# Shaping a minibinder against glutathione S-transferase

A helix-borne tryptophan stands out in this site on a fabid glutathione S-transferase, amid aliphatic side chains and a polar rim. The binder is a helical protein of 65 residues.

Target sequence: MAKGQKRLSSLGGNSAIGPENSEAQDLAPIFGPFFELTAGEEREKTIQAVLENLKILEEQGLGDKKFFGGETISLVDITHGWLPHWFEAIEEMVGVKVLEASTLPRLHAWVQNFKQVPVIKDNLPDYQKLLAHMTRLRKSRVPDQV

Starting binder: MSLFEREKARMEREIDEVPDEEVREELKERFKPLFELIKKLPDDNDEGIEKAFRFLHPLLPLYLQ

This is the structural model for those sequences.
Amino acid sequence: MAKGQKRLSSLGGNSAIGPENSEAQDLAPIFGPFFELTAGEEREKTIQAVLENLKILEEQGLGDKKFFGGETISLVDITHGWLPHWFEAIEEMVGVKVLEASTLPRLHAWVQNFKQVPVIKDNLPDYQKLLAHMTRLRKSRVPDQV
Amino acid sequence: MSLFEREKARMEREIDEVPDEEVREELKERFKPLFELIKKLPDDNDEGIEKAFRFLHPLLPLYLQ
């Protein structure tokens, strides 16, 4: 009985600050472990899982298109809208670059194009405020914050 | 009521609870074009709407800080 019945959950409160925040975990199950990345045996495995998932998104979702919707954005582009700033902030917090032009050229280009869509550009949070906010959240969630 | 309208109404209620009138009105102006964008994009389905609001909702606490 594996029917995907879920209540329509809102993105209420602070639950969608990052991939590992409670309800945001549903969208990107590998990004929660990346947000909480620490030194240890699982570090490299987590990084490779993130990269593998992003490669699948690039190859099978985006393909050769400018946006997931083709020449203009679609709802699917919005569903990945946390990649441009939030993912970059996580990379900075944990000291790992995954989304780079050399490894994910098409998804990297998409990030640049998406950030320049006028309504997106005008409403992306200030990066330094986002980074500070997510750093505070990570400190409260990661057990070995030494 | 559609999922879009339910999710929008939820966010609008949270915005309406902001005590500072100037901040409250600024938030309304910031989210208005985002709501209009989502409303008019093609392939409007429940999964896409839910995920799109998962992107929008985290903007709210960031603007409140």
């Amino acid at each position: 009985m594996a029917k995907g019945q879920k209540r329509l959950s809102s993105l209420g409160g602070n639950s969608a600050i990052g991939p590992e925040n409670s309800e945001a975990q549903d969208l990107a199950p590998i990004f929660g472990p990346f947000f909480e990345l620490t030194a240890g045996e699982e570090r490299e495995k987590t990084i490779q899982a993130v990269l593998e998932n992003l490669k699948i998104l690039e190859e099978q979702g985006l393909g050769d298109k400018k946006f997931f919707g083709g020449e203009t954005i679609s709802l699917v582009d919005i569903t990945h809208g946390w990649l441009p700033h939030w993912f970059e902030a996580i990379e900075e917090m944990v000291g790992v670059k995954v989304l780079e032009a050399s490894t994910l050229p098409r998804l990297h280009a998409w990030v640049q194009n998406f950030k320049q869509v006028p309504v997106i550009k005008d409403n992306l949070p200030d990066y330094q405020k986002l980074l500070a906010h997510m750093t505070r959240l990570r400190k409260s969630r990661v057990p070995d914050q030494v | 009521m559609s999922l879009f309208e339910r999710e929008k109404a939820r966010m609008e209620r949270e915005i309406d609870e902001v005590p500072d009138e100037e901040v409250r009105e600024e938030l309304k102006e910031r989210f208005k074009p985002l709501f209009e964008l989502i409303k008019k994009l093609p392939d409007d389905n429940d999964e896409g709407i839910e995920k799109a609001f998962r992107f929008l909702h985290p903007l709210l606490p960031l603007y409140l800080q």

That tryptophan, target W86, meets the binder's third helix, while the second helix lies against target I73 and V119. Each mutant carries substitutions in the template, meaning the best binder so far. All structures and binding verdicts are computed predictions, untested by experiment.

## 1. L3->V

Problem: Binder L3, in helix 1, makes no lasting target contact. Does L3->V strengthen or weaken the complex?

Solution: Neither, by prediction, so the template stays. Valine also remains off the interface, although the binder shifts, bringing its L37 to target I78 and its I49 away from target L75.

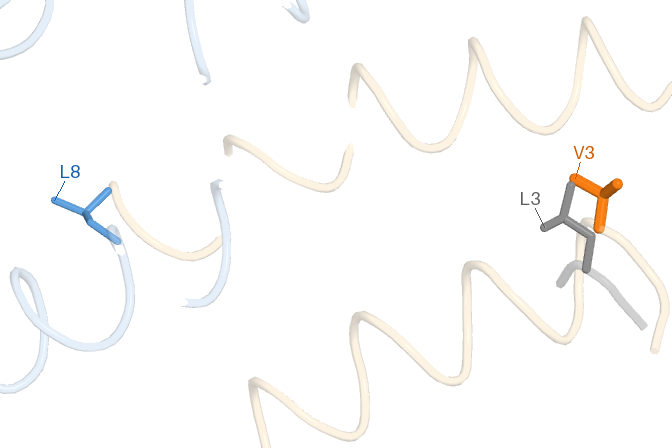
L3->V, with the old side chain gray, the new one orange and target L8 blue. The close-ups each come from a single predicted structure, whose polar contacts are dashed; the text counts only contacts that most of the models share.

## 2. L37->M/D43->E/L56->F

Problem: Binder L37 in helix 2 rests on target I73 and V119, loop residue D43 grazes target L75, and L56 in helix 3 has no regular partner. What happens to binding in this mutant?

Solution: It is predicted to go down. No reliable placement emerges, so no single substitution can be blamed.

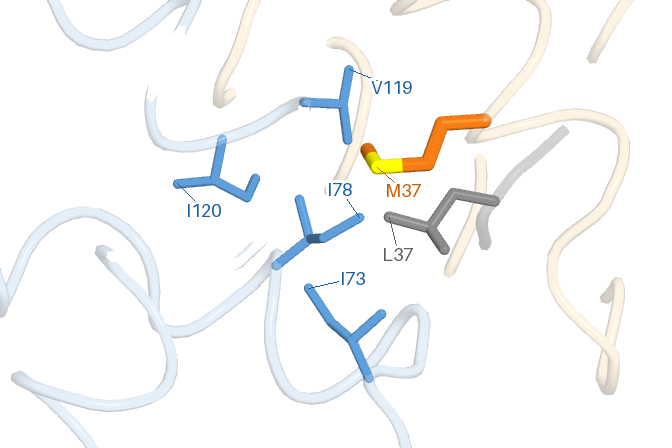
L37->M beside target I73, I78, V119 and I120.

## 3. P61->Q

Problem: Binder P61, in helix 3, has no consistent target contact. Is P61->Q worth synthesizing for tighter binding?

Solution: No, it is expected to bind worse. Its docking is uncertain, and contacts do not explain the loss. Perhaps proline shapes the end of this helix.

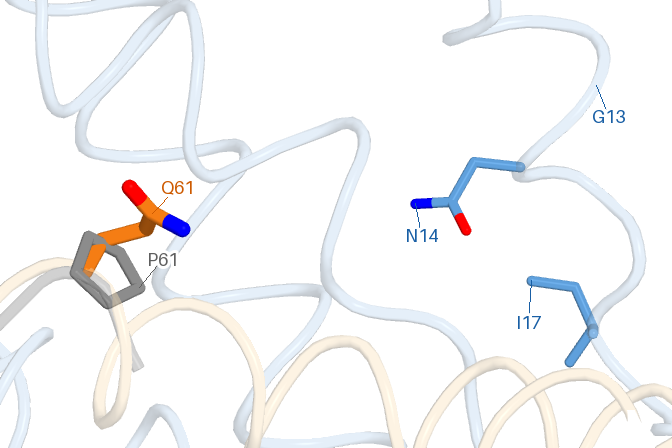
P61->Q near target G13, N14 and I17.

## 4. L34->H/L41->S/H57->W

Problem: Binder L34 in helix 2 meets target V119 and N123, loop residue L41 covers target I73, S74 and L75, and H57 in helix 3 is unengaged. What do these substitutions do to affinity?

Solution: They lower predicted affinity, leaving no dependable bound arrangement. Making both leucines polar plausibly sacrifices hydrophobic burial, though the effects cannot be separated.

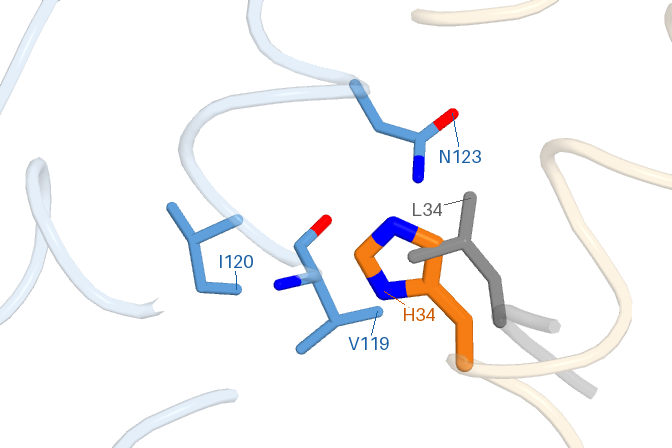
L34->H with target V119, I120 and N123.

## 5. F55->D

Problem: Binder F55, in helix 3, nestles against target I78, G81, W82 and W86. If F55->D were the only difference, would binding remain the same?

Solution: No, modelled binding decreases, and the placement becomes doubtful. A short, charged aspartate probably cannot replace a ring on this nonpolar surface.

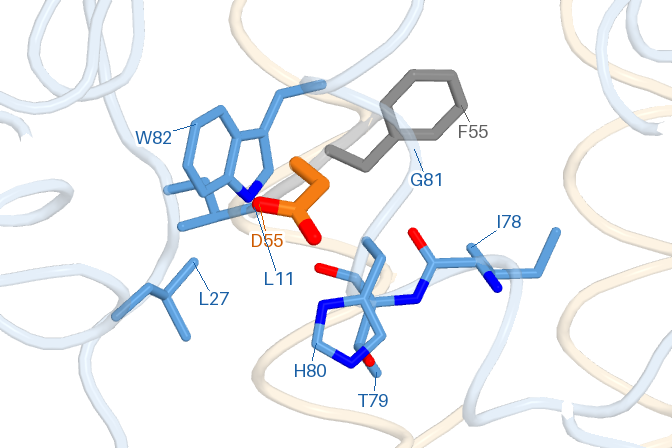
F55->D laid onto the earlier pose, with target I78, G81 and W82.

## 6. P33->A

Problem: Binder P33, in helix 2, leans on target V119. Does P33->A strengthen or weaken the complex?

Solution: It strengthens the predicted complex and enters the template. Alanine only brushes target V119 and N123, but the binder resettles: its R30 hydrogen-bonds to target N123 and the D122 backbone, and its L37 reaches target I120. Removing proline may let the helix sit more favorably.

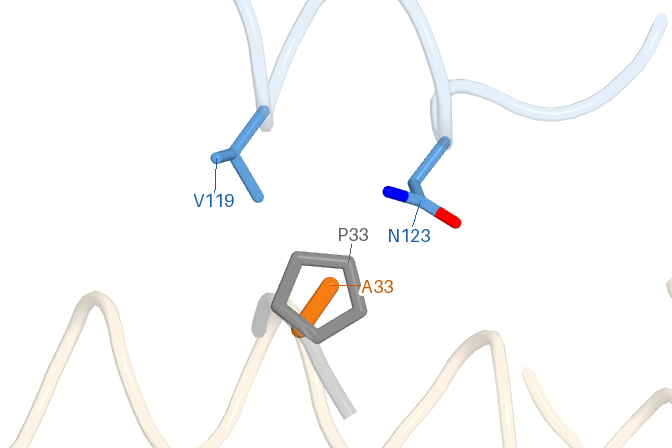
P33->A beside target V119 and N123.

## 7. L37->E

Problem: Binder L37 now touches target I73, V119 and I120. What happens to binding with L37->E?

Solution: It falls sharply in the prediction, with no trustworthy docking. Burying a carboxylate among aliphatic side chains is probably too costly.

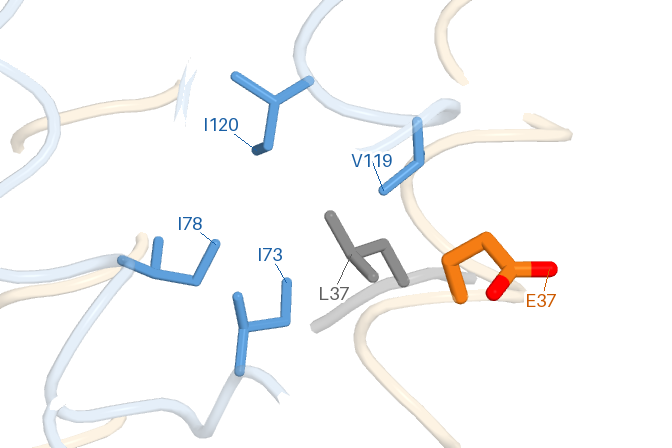
L37->E among target I73, I78, V119 and I120.

## 8. G48->H

Problem: Binder G48, in helix 3, just skims target L75 and T79. Is G48->H worth making for tighter binding?

Solution: Yes, predicted binding improves, and this becomes the template. Histidine lies against target L75 and V76, and a shift brings binder I38 and D43 onto target L75. The ring apparently fills space that glycine leaves empty.

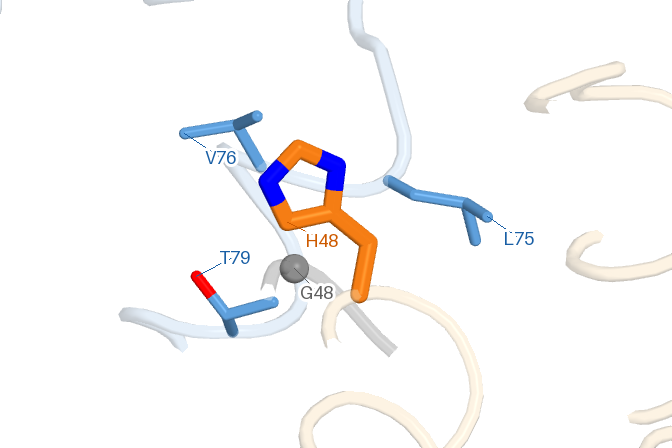
G48->H with target L75, V76 and T79.

## 9. L34->Y

Problem: Binder L34 now rests against target N123. What does L34->Y do to affinity?

Solution: It lowers computed affinity. Tyrosine reaches target V119, I120 and N123, and binder Y63 gains target P125, but binder L37 loses target I120. The larger ring may crowd its neighbor.

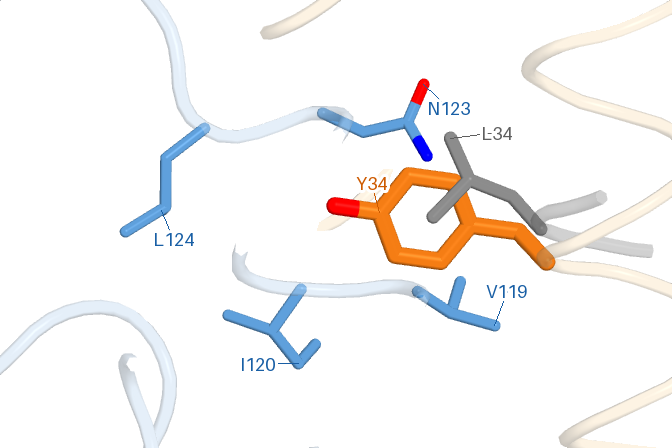
L34->Y beside target V119, I120, N123 and L124.

## 10. P58->Q

Problem: Binder P58, in helix 3, touches target S15. With P58->Q alone, would binding remain the same?

Solution: No, it is predicted to increase, and the template takes the substitution. Glutamine hydrogen-bonds to the target A16 backbone and meets target W86, while binder F55 regains target W82. Both the new contacts and a more regular helix could contribute.

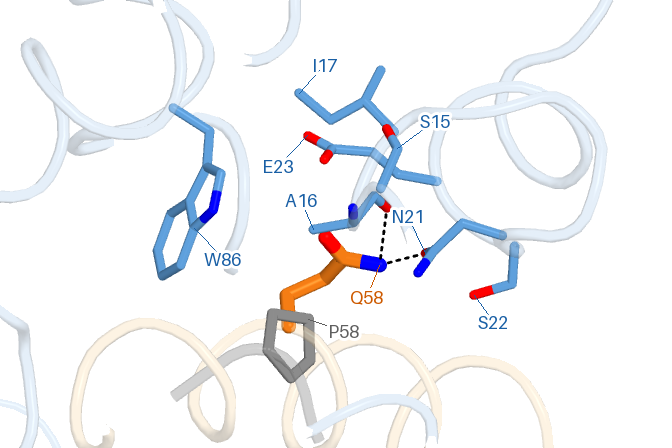
P58->Q near target S15, A16 and W86.

## 11. K51->R

Problem: Binder K51, in helix 3, lies along target T79. Does K51->R strengthen or weaken the complex?

Solution: Neither, as modelled, so lysine stays. Arginine keeps target T79 and adds contact with target A24, including a backbone hydrogen bond. Competition from water may cancel the benefit.

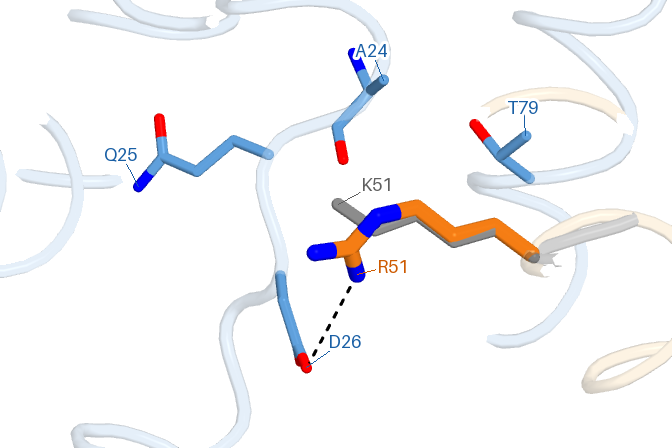
K51->R with target A24 and T79, the old binder laid onto the new pose.

## 12. E47->G

Problem: Binder E47, in helix 3, has no persistent target partner. What happens to binding with E47->G?

Solution: It is expected to drop. Glycine finds no partner either, and the binder moves. Contacts offer no explanation, but glycine may loosen the helix.

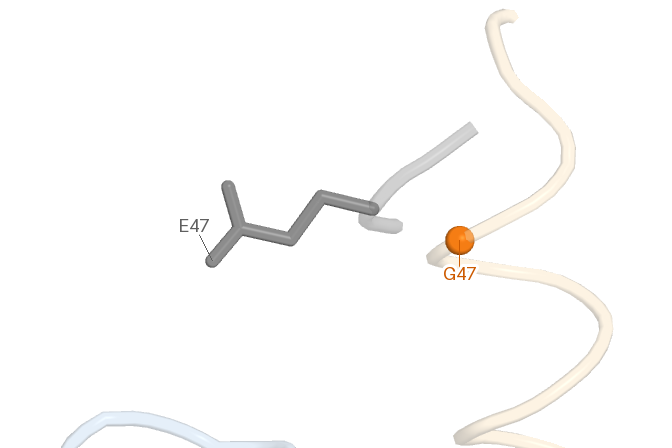
E47->G, with no target residue close enough to draw.

## 13. H48->W

Problem: Binder H48 sits against target L75 and V76. Is H48->W worth synthesizing for tighter binding?

Solution: No, predicted binding is worse. Tryptophan adds target T79 and binder R30 settles against target N123, but in the shifted complex binder D43 leaves target L75. The indole may be too bulky here.

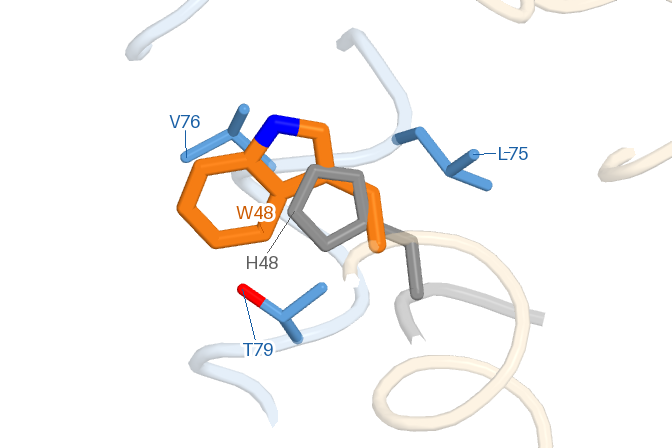
H48->W beside target L75, V76 and T79.

## 14. L41->A/H57->E/L64->I

Problem: Binder L41 covers target I73, S74 and I78, binder H57 is unengaged, and binder L64, near the C-terminus, touches target L11. What do these substitutions do to affinity?

Solution: They lower modelled affinity. A41 meets only target L75, while binder E57 and I64 hold no contact. The binder shifts, its R30 leaning on target N123 and its L37 losing target I73. Lost leucine packing is a plausible cause, though none is isolated.

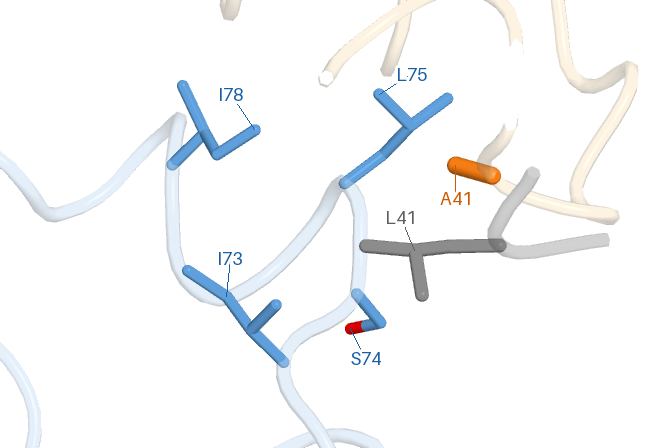
L41->A with target I73, S74, L75 and I78.

## 15. L37->F/H57->E/L62->V

Problem: Binder L37 contacts target I73, I78, V119 and I120. In binder helix 3, H57 is free and L62 meets target W86, P125, L130 and H133. With only these substitutions, would binding remain the same?

Solution: No, predicted binding increases, and all three join the template. F37 spans target I73, V117 and V119, V62 trades target W86 for K129, and E57 stays free. The binder resettles: I38 reaches target I78, D43 leaves target L75, and P42 touches target S74 and forms a backbone-to-backbone hydrogen bond with target L75. This new seating may explain the gain, which belongs to the combination.

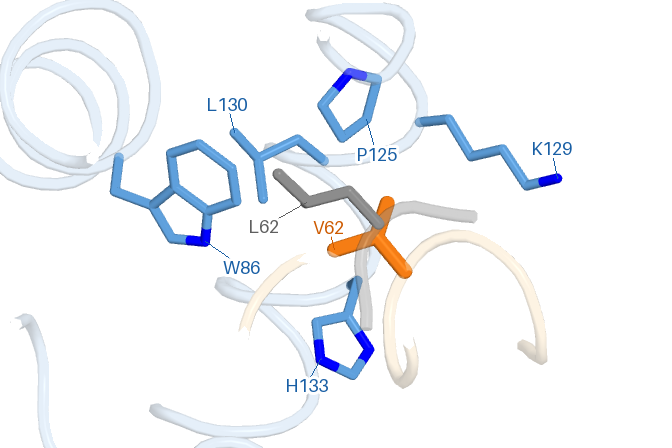
L62->V among target W86, P125, K129, L130 and H133.

## 16. K51->R

Problem: Binder K51 now hydrogen-bonds to the target A24 backbone and touches target D26 and T79. Does K51->R strengthen or weaken this complex?

Solution: Neither, by prediction, and the template is unchanged. Arginine moves the hydrogen bond to the target Q25 backbone and keeps the other contacts, apparently an even exchange.

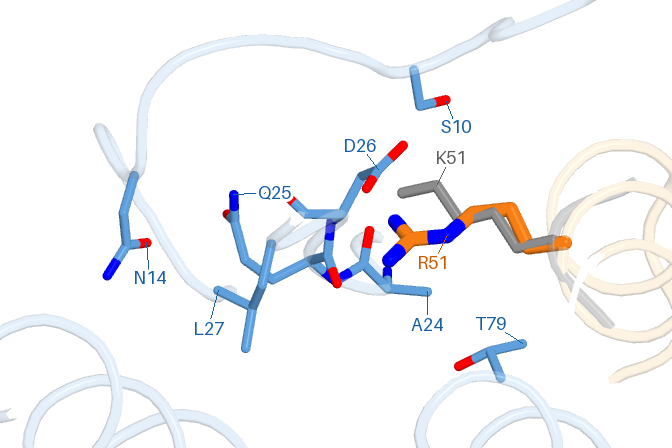
K51->R near target A24, Q25, D26 and T79.

## 17. F37->A/F55->K/Y63->H

Problem: Binder F37 covers target I73, V117 and V119. In binder helix 3, F55 meets target I78, G81, W82 and W86, and Y63 hydrogen-bonds to the target N123 backbone. What happens to binding in this mutant?

Solution: Predicted binding plunges. A37 keeps only target V119, K55 meets only target T79, and H63 grazes target R141. The displaced binder also loses its R30 bond to target N123 and its V62 and Q65 contacts with target H133. Stripping rings from both hydrophobic patches probably undermines the whole interface.

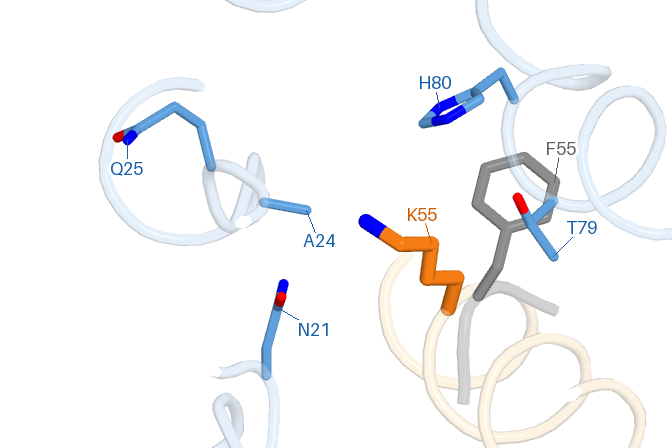
F55->K with target T79 and H80, the old binder laid onto the new pose.

## 18. R54->P/F55->Y/V62->L

Problem: In binder helix 3, R54 hydrogen-bonds to target N14, F55 occupies the patch by target W82, and V62 meets target P125, K129, L130 and H133. Is this mutant worth making for tighter binding?

Solution: No, it is expected to bind far worse. P54 loses target N14, Y55 keeps phenylalanine's contacts, and L62 trades target K129 for W86. Earlier templates tolerate that leucine, so a helix-breaking proline or a buried hydroxyl seems the likelier cause.

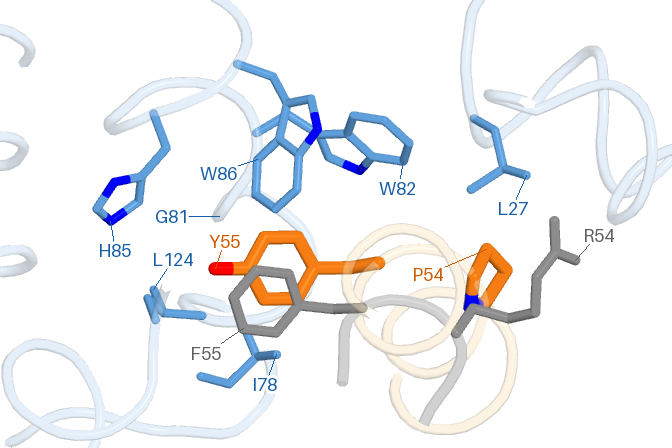
R54->P/F55->Y with target I78, G81, W82 and W86.

## What the predictions favor

The best design is mutant 15, carrying P33->A/L37->F/G48->H/H57->E/P58->Q/L62->V. It is predicted to bind far better than the start, with a confidently modelled interface.

Final binder: MSLFEREKARMEREIDEVPDEEVREELKERFKALFEFIKKLPDDNDEHIEKAFRFLEQLLPVYLQ

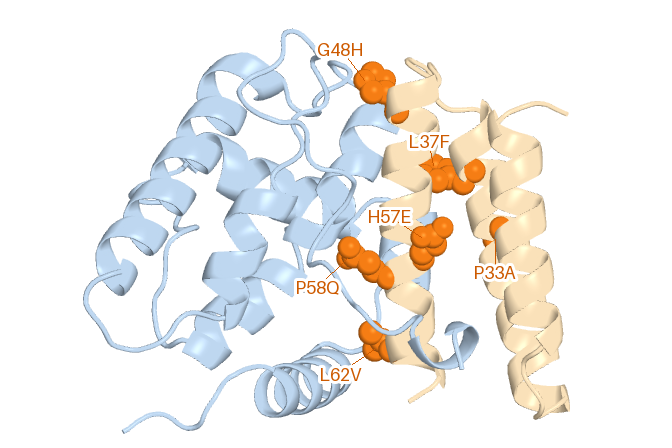
The final complex, with the target pale blue, the binder pale orange and side chains that differ from the start as orange spheres.

The predictions favor hydrophobic cover over the target's nonpolar patches. Binder position 55 suits phenylalanine against target I78, W82 and W86, and position 37 suits a large nonpolar residue against target I73 and V119. Leucines at binder positions 34, 41 and 59 and an aliphatic residue at 62 extend that cover. Against target L75 and V76, histidine at binder position 48 outperforms both glycine and tryptophan.

Polar binder residues line the rim: R30 and Y63 hydrogen-bond to target N123, R54 to target N14, and Q65 to target H133 and R136. Lysine and arginine serve equally at binder position 51.

Within the binder's helices, the predictions prefer alanine at 33 and glutamine at 58 to proline, yet favor keeping P61. They argue against charge at 37 or 55, glycine at 47, and oversized rings at 34 or 48, even when those rings touch more of the target.